# Nanobody mutations against a Burkholderia multivorans transcriptional regulator

The target was a transcriptional regulator from Burkholderia multivorans.

Target sequence: MDILTYLSIRNTPQADFAKALGVSQGLVCQWIKKRRPVAADRCVSIERVTGGAVGRRDLRPDDWHLIWPELAEPAKEGA

Starting nanobody, numbered sequentially rather than by an antibody scheme: EVQLLESGGGLVQPGGSLRLSCAASGRTISDYNMAWFRQAPGKERELVSEISRSGRTNYADSVKGRFTISRDNSKNTLYLQMNSLKPEDTAVYYCNALEIVGGVFYHYWGQGTLVTVSS

Co-folded model of the target and the binder:
């Protein structure tokens, strides 16, 4: 799911999400509005903070398999 | 700290119903935002539903109107009532507890219970 949907379901203010990631609320807003791509290291942090609800594939839909080719292996267990 | 144990999974026909339970121990579930996640084979884990500490409920669009999250604080148990089940609901379902302490998100997980929707 995308960041906005996650924050809505978990009822989490953008400010608290930004604080957990160590980034500005403005950067979170730009990610939600898709005005700035999420850097690869930030994708990993977002995935961890959201418990996997917002994954690296969700954040980088166009190029995740170039960055993390191991995620393209459906026979492998993810944990 | 909190320990979570899911149960109630099984095989059900399309259109059927199941009720999942998540028994908690160590700490009370009222201290957490409680949620259900699911993971289908070859797919990423997805958030299905949450019940907040205050009792507010939210659902993913894919399950709205079919699934109901609830809790019983006296039994320290989280529930997911799943109605009108579809083959795409087939997944391992995980109980999740979230607490935010000092700006840090702490997630606690159960082992999962398998739900199979197939004719």
């Amino acid at each position: 799911m995308d960041i906005l949907t996650y924050l809505s379901i978990r009822n989490t203010p953008q400010a608290d999400f930004a604080k957990a990631l160590g980034v500005s609320q403005g950067l979170v807003c730009q990610w939600i509005k898709k005005r700035r791509p999420v850097a690869a290291d930030r994708c990993v942090s977002i995935e961890r903070v959201t418990g996997g609800a917002v994954g690296r594939r969700d954040l980088r839909p166009d190029d995740w398999h170039l960055i993390w080719p191991e995620l393209a292996e459906p026979a492998k267990e993810g944990a | 700290e909190v320990q979570l144990l899911e149960s109630g999974g099984g095989l059900v026909q399309p259109g059927g119903s199941l009720r999942l339970s998540c028994a908690a121990s160590g700490r009370t579930i009222s201290d957490y935002n409680m949620a259900w996640f699911r993971q289908a084979p070859g797919k990423e884990r997805e958030l299905v539903s949450e019940i907040s500490r205050s009792g507010r409920t939210n659902y993913a669009d894919s399950v709205k109107g079919r699934f109901t999250i609830s809790r019983d604080n006296s039994k320290n148990t989280l529930y997911l009532q799943m109605n009108s089940l579809k083959p795409e609901d087939t997944a391992v379902y995980y109980c999740n507890a979230l607490e935010i302490v000092g700006g840090v998100f702490y997630h606690y997980w159960g082992q999962g219970t398998l739900v199979t929707v197939s004719s």

All structures and binding changes here were computed predictions, and none was confirmed by measurement.

## CDR2 and CDR1

The first variant was p.Glu50Asp + p.Arg56Lys, in the binder's CDR2. Glu50 had formed a salt bridge with target Arg10, while Arg56 had only grazed target Asn11. The result was a tighter predicted binder than the start, and it became the reference, the design on which further mutations were made. Asp50 kept the bridge, met target Ile9 and hydrogen-bonded to Asn11, and binder Asn33 gained a bond to the Arg10 backbone. The shorter acid may have let the surfaces settle closer, though this variant did not separate the two mutations.

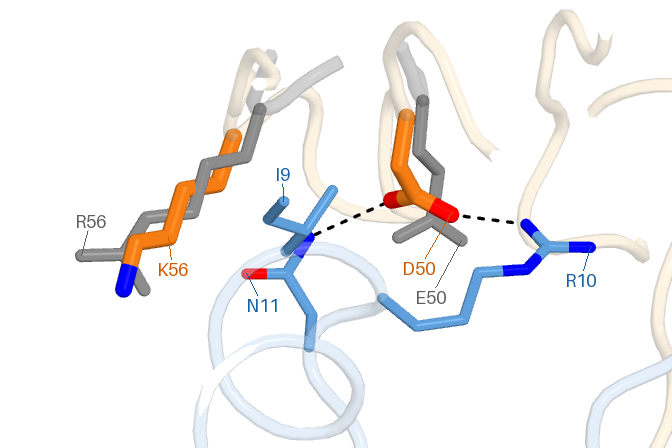
The p.Glu50Asp + p.Arg56Lys sites, with old side chains in gray, new ones in orange, and target Ile9, Arg10 and Asn11 in blue. These views use one predicted model apiece and draw its polar contacts as dashes; a bond that most other predictions lack is treated as absent in the text.

Next, p.Asn58Ala replaced a CDR2 residue that lay against target Ile9 and hydrogen-bonded to target Asn11. Predicted binding went up, and the mutation was kept. Ala58 gave up the bond but still touched Ile9, suggesting that a methyl group suited this hydrophobic neighbor better than an amide, which is costly to strip of water.

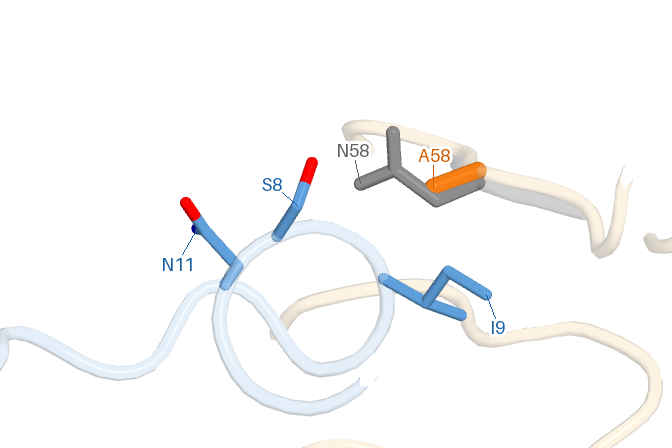
The p.Asn58Ala site with target Ser8, Ile9 and Asn11.

In CDR1, p.Ser30Thr changed a residue with no lasting target contact. The modelled interface was likely better than the reference's, so Thr30 was carried forward. It made no lasting contact either, leaving the gain unexplained.

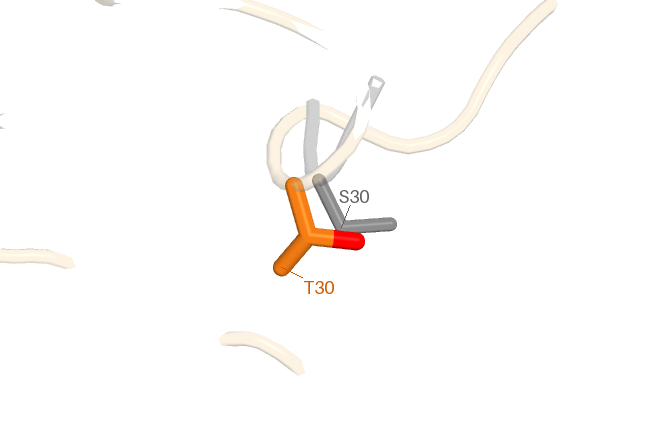
A close-up of p.Ser30Thr.

## The CDRs at target Ile9, Arg10 and Val49

The variant p.Ala35Leu + p.Phe105Ser spanned CDR1 and CDR3. Ala35 had brushed target Arg10, and Phe105 had covered target Thr12, Asp16, Phe17, Ala20 and Val49. This gave a far looser predicted binder, and the reference stood. The complex could not be modelled reliably. Serine may have left the largely nonpolar patch uncovered, or leucine may have crowded Arg10.

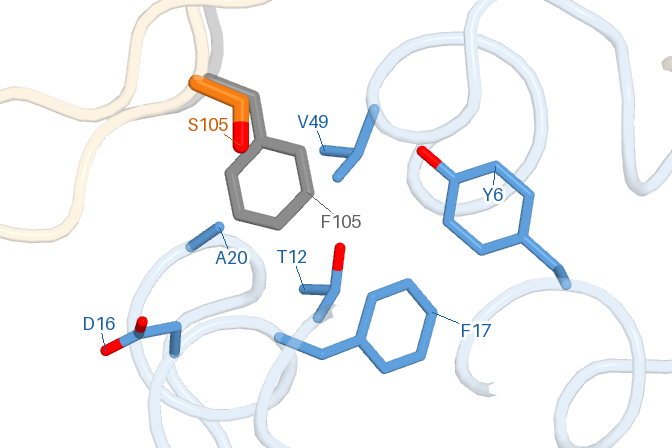
The p.Phe105Ser site, laid onto the earlier design's pose, with target Tyr6, Thr12, Asp16, Phe17, Ala20 and Val49.

With p.Asp50Glu + p.Ala58Gly, both old residues had touched target Ile9, and Asp50 had also paired with target Arg10. Predicted binding fell sharply, and neither mutation was kept. Glu50 preserved those contacts, whereas Gly58 hardly reached Ile9. Either the missing methyl or the longer acid could have been responsible.

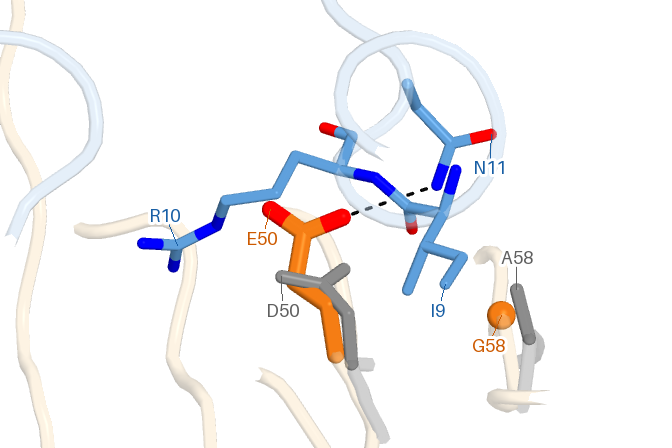
The p.Asp50Glu + p.Ala58Gly sites with target Ile9, Arg10 and Asn11.

In CDR3, p.Gly103Val + p.His107Tyr altered a glycine that skimmed target Lys19 and Ala20, and a histidine that hydrogen-bonded to the target Val49 backbone while resting on target Gly51. The predicted interface was likely far worse than the reference's, and the pair was dropped. No dependable binding geometry emerged. Both replacements were larger, so crowding was one possibility.

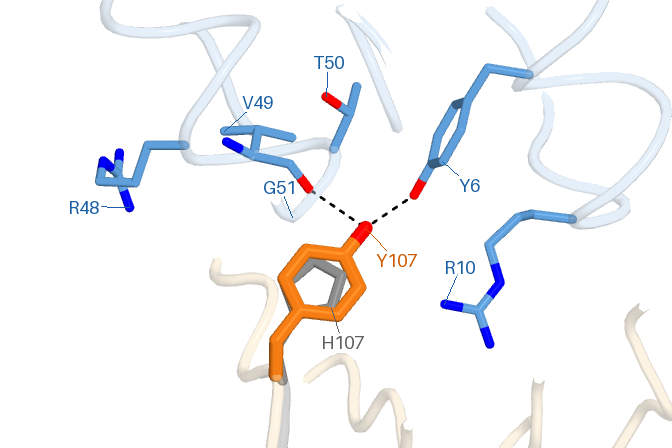
The p.His107Tyr site with target Tyr6, Arg10, Arg48, Val49, Thr50 and Gly51.

Then p.Asp50Glu + p.Ala58Asn restored two starting residues, replacing the aspartate at target Ile9 and Arg10 and the alanine at Ile9. The resulting nanobody was expected to bind far more loosely and was set aside. Asn58 bonded to the Ile9 backbone, and Glu50 kept the salt bridge but left Ile9. Binder Asn33 lost its bond to the Arg10 backbone, and binder Phe105 lost target Phe17, suggesting a shift in how the whole nanobody sat.

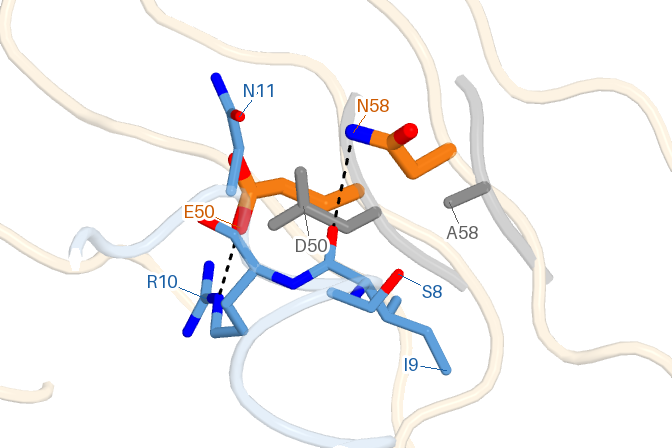
The p.Asp50Glu + p.Ala58Asn sites with target Ser8, Ile9, Arg10 and Asn11.

On its own, p.His107Asp removed the ring that met the target's Val49 backbone and Gly51. The computed direction was steeply downward, so His107 stayed. The variant could not be placed with confidence. Aspartate is shorter and normally cannot donate a side-chain hydrogen bond, which probably made it a poor partner for this stretch of backbone.

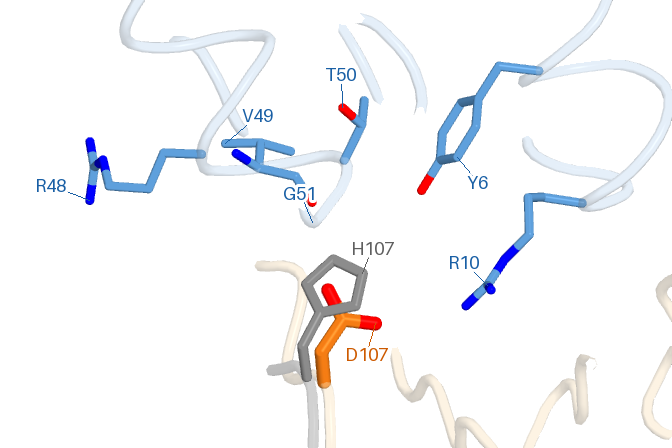
The p.His107Asp site with target Tyr6, Arg10, Arg48, Val49, Thr50 and Gly51.

In p.Thr30Ser + p.Asp50Glu, the threonine had no regular target partner, while the aspartate had engaged target Ile9 and Arg10. The modelled interface was likely much poorer, and the reference remained. Glu50 held only Arg10, and the binder again lost the bond from Asn33 to that residue's backbone and the contact from Phe105 to target Phe17. The repetition pointed toward position 50 without isolating it.

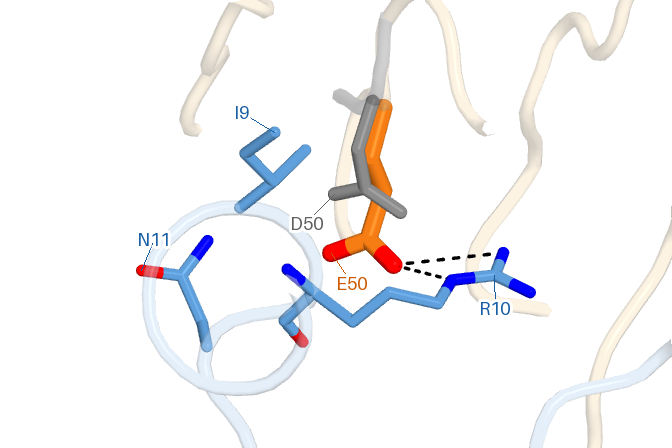
The p.Asp50Glu site with target Ile9, Arg10 and Asn11.

The pair p.Asp50Glu + p.Gly102Asp changed the same aspartate at target Ile9 and Arg10, plus a CDR3 glycine at the fringe of target Lys19. It produced a far weaker predicted binder and was not kept. Glu50 retained its bridge, but the same three contacts disappeared. Asp102 still only grazed Lys19, so the added charge apparently found no useful partner.

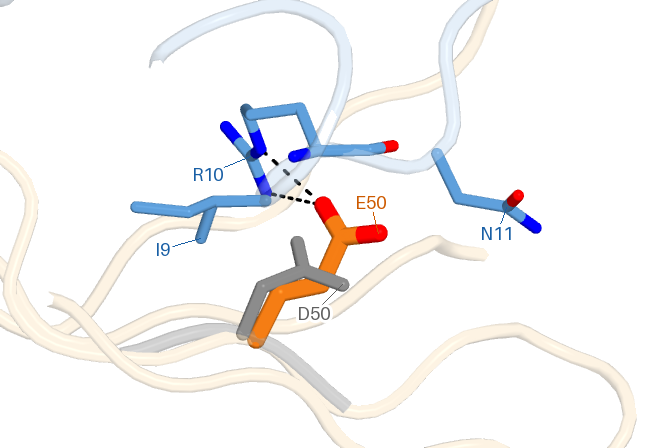
Target Ile9, Arg10 and Asn11 around p.Asp50Glu.

Alone, p.Asp50Glu added one methylene to the acid touching target Ile9 and Arg10. Predicted binding dropped steeply, and Asp50 was retained. The salt bridge survived, but the Ile9 contact and binder Asn33's bond to the Arg10 backbone did not. A new bond from binder Arg45 to the target Gly51 backbone did not compensate. With charge unchanged, side-chain length was the likely problem.

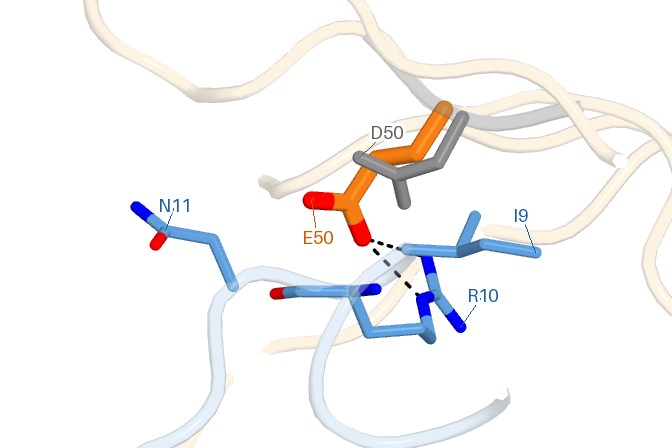
The single mutation p.Asp50Glu beside target Ile9, Arg10 and Asn11.

## CDR2 along target Ile9 to Asn11

The variant p.Ser54Asp + p.Lys56Arg changed two CDR2 residues that had no persistent target contact. Its predicted interface was likely better, and it became the reference. Arg56 lay against target Asn11, Asp54 just reached it, and binder Ser52 gained a hydrogen bond to it. Arginine had only grazed Asn11 in the starting design, so its closer fit here may have depended on the surrounding mutations.

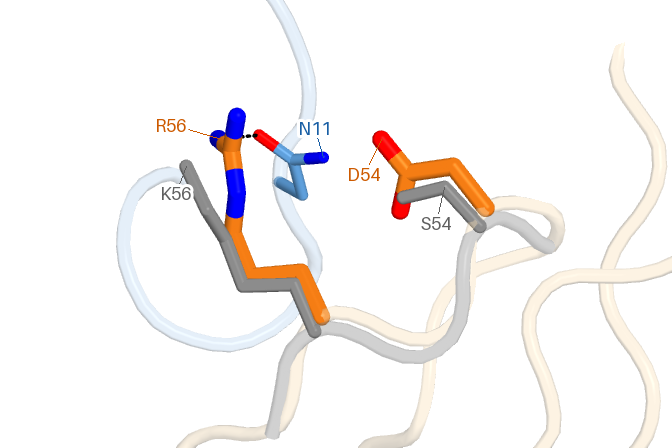
The p.Ser54Asp + p.Lys56Arg sites with target Asn11.

Further along CDR2, p.Tyr59Trp enlarged a ring that scarcely met target Ile9. This nanobody was predicted to bind about as tightly as the reference and was not adopted. Trp59 remained peripheral, which probably explained the tolerance. A backbone hydrogen bond appeared between binder Gly103 and target Ala20, without evident benefit.

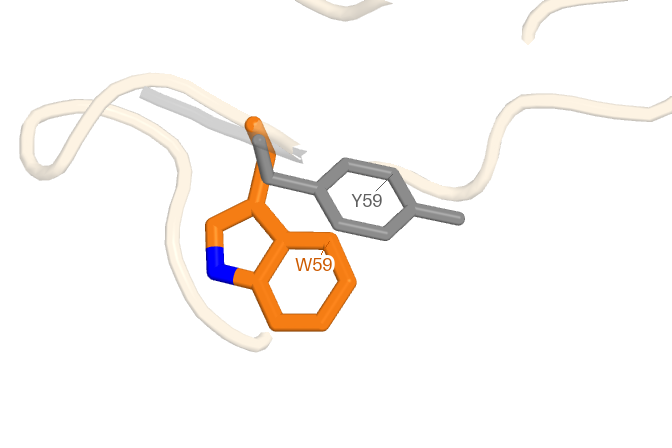
A close-up of p.Tyr59Trp.

On the updated reference, p.Asp50Glu again replaced the aspartate contacting target Ile9 and Arg10. Computed binding went far down, and the mutation was discarded. This time Glu50 kept both contacts and the salt bridge, so lost contacts could not fully explain the preference for aspartate.

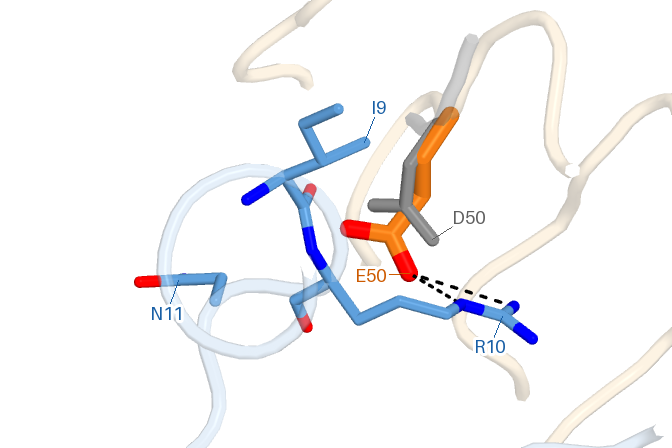
A view of p.Asp50Glu with target Ile9, Arg10 and Asn11.

## CDR3 and the residues surrounding target Arg10

In CDR3, p.Leu98Trp replaced a leucine nestled against target Arg10. The predicted interface was likely far worse than the reference's, so Leu98 stayed. There was no trustworthy model of the complex, but the indole may have been too bulky for the space beside the arginine.

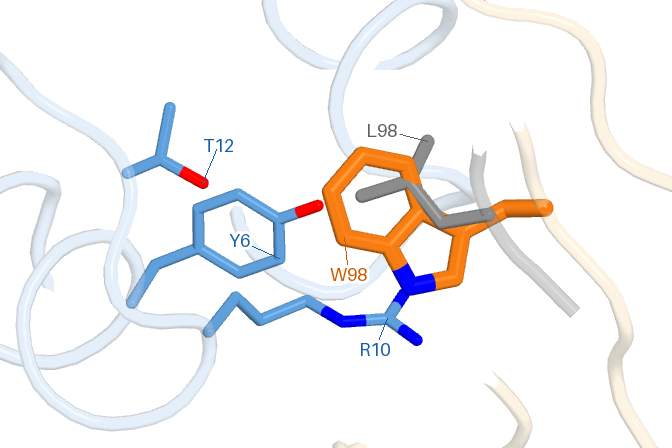
The p.Leu98Trp site with target Tyr6, Arg10 and Thr12.

Next, p.Gly103Ala + p.His107Phe revisited the glycine near target Lys19 and Ala20 and the histidine at target Val49 and Gly51. The result was a far looser predicted binder, which was dropped. Ala103 leaned on Lys19, and Phe107 touched target Val49 and Thr50 without the backbone bond. Binder Phe37 lost target Ala53, and binder Phe105 lost target Phe17. Nonpolar contact seemed a poor substitute for histidine's hydrogen bond, although Ala103 may have contributed.

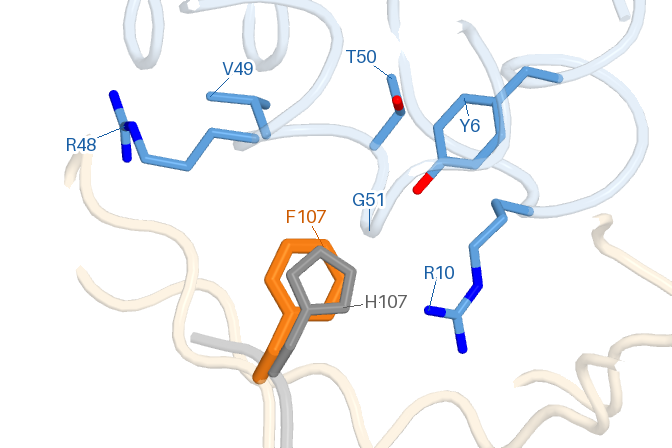
The p.His107Phe site with target Tyr6, Arg10, Arg48, Val49, Thr50 and Gly51.

In p.Ser52Phe + p.Leu98Ile, the CDR2 serine had hydrogen-bonded to target Asn11 and the leucine had flanked target Arg10. Predicted binding fell a long way, leaving the reference unchanged. The binding geometry was too uncertain to interpret. Phenylalanine traded a hydroxyl for bulk and isoleucine moved a branch toward the backbone, and either could have spoiled the fit.

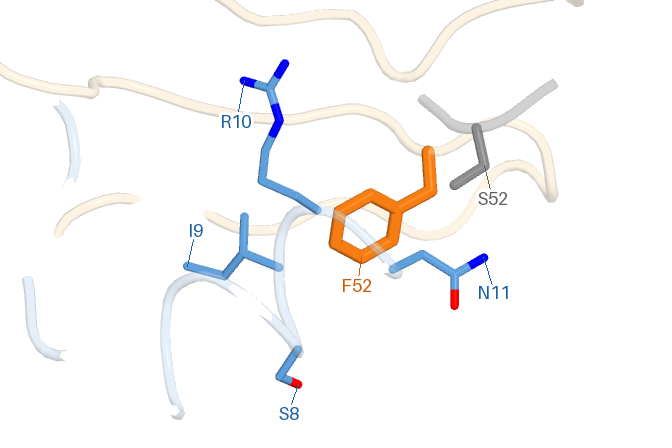
The p.Ser52Phe site with target Ser8, Ile9, Arg10 and Asn11.

The variant p.Arg56Ser + p.Asn96His replaced the arginine lying on target Asn11 and a CDR3 asparagine hydrogen-bonded to target Arg10. The modelled interface was likely worse, and neither was kept. His96 still bonded to Arg10 and binder His107 gained target Thr50, but Ser56 made no stable contact. Losing the cover over Asn11 was a plausible cause, as was the larger residue at 96.

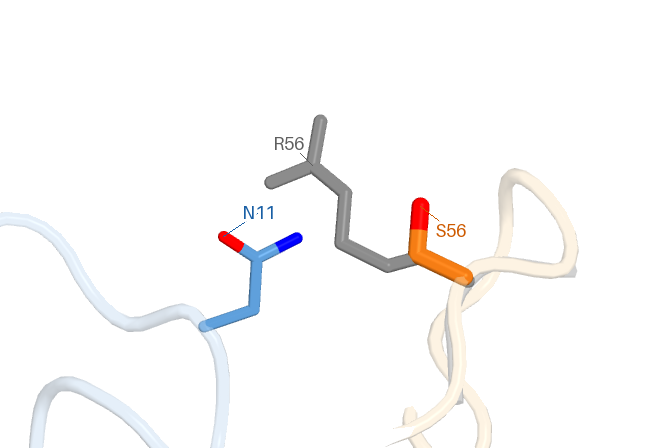
The p.Arg56Ser site with target Asn11.

With p.Asp50Glu + p.Val104Ile, the aspartate at target Ile9 and Arg10 changed alongside a CDR3 valine that had no consistent target partner. The nanobody was predicted to bind far more loosely, and the reference stood. Glu50 kept the same contacts and Ile104 gained none. The contacts offered no explanation, but the result matched every other return to glutamate.

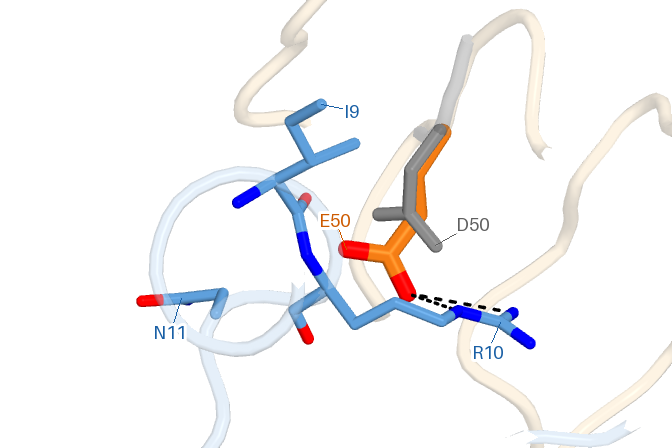
Position 50 in p.Asp50Glu, with target Ile9, Arg10 and Asn11.

## The whole interface

The best design carried p.Ser30Thr + p.Glu50Asp + p.Ser54Asp + p.Asn58Ala, with position 56 back at arginine. Its complex was confidently modelled, and its predicted binding was far better than the start's.

Final sequence: EVQLLESGGGLVQPGGSLRLSCAASGRTITDYNMAWFRQAPGKERELVSDISRDGRTAYADSVKGRFTISRDNSKNTLYLQMNSLKPEDTAVYYCNALEIVGGVFYHYWGQGTLVTVSS

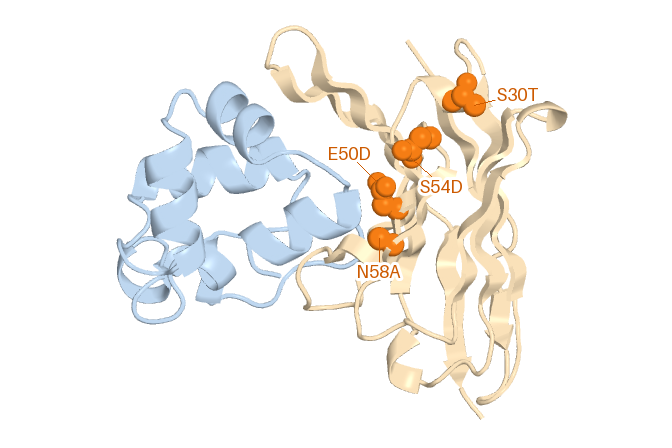
The final complex, with the target in pale blue, the binder in pale orange and side chains that differ from the start as orange spheres.

The predictions favored a close fit around target Arg10: a short acid at binder position 50, hydrogen bonds from Asn33 and Asn96, and leucines at 47 and 98. Beside it, they favored small, nonpolar Ala58 on target Ile9, and Ser52 with the Asp54 and Arg56 pair at target Asn11. Binder Thr30 was preferred for no visible reason.

In CDR3, the favored design kept aromatic Phe105 over the target's Phe17, Ala20 and Val49 patch, and His107 bonded to the Val49 backbone. Its framework added contacts that no mutation tested, including Phe37 on target Ala53, Trp109 on target Gly51 and a salt bridge from Glu44 to target Arg57.

The clearest things to avoid in the binder, by these predictions, were glutamate at 50 despite its intact salt bridge, tryptophan at 98 and aspartate at 107. Added bulk at 35, 52 or 103, glycine at 58, serine at 105, and phenylalanine or tyrosine at 107 were also disfavored, but were seen only alongside a second mutation.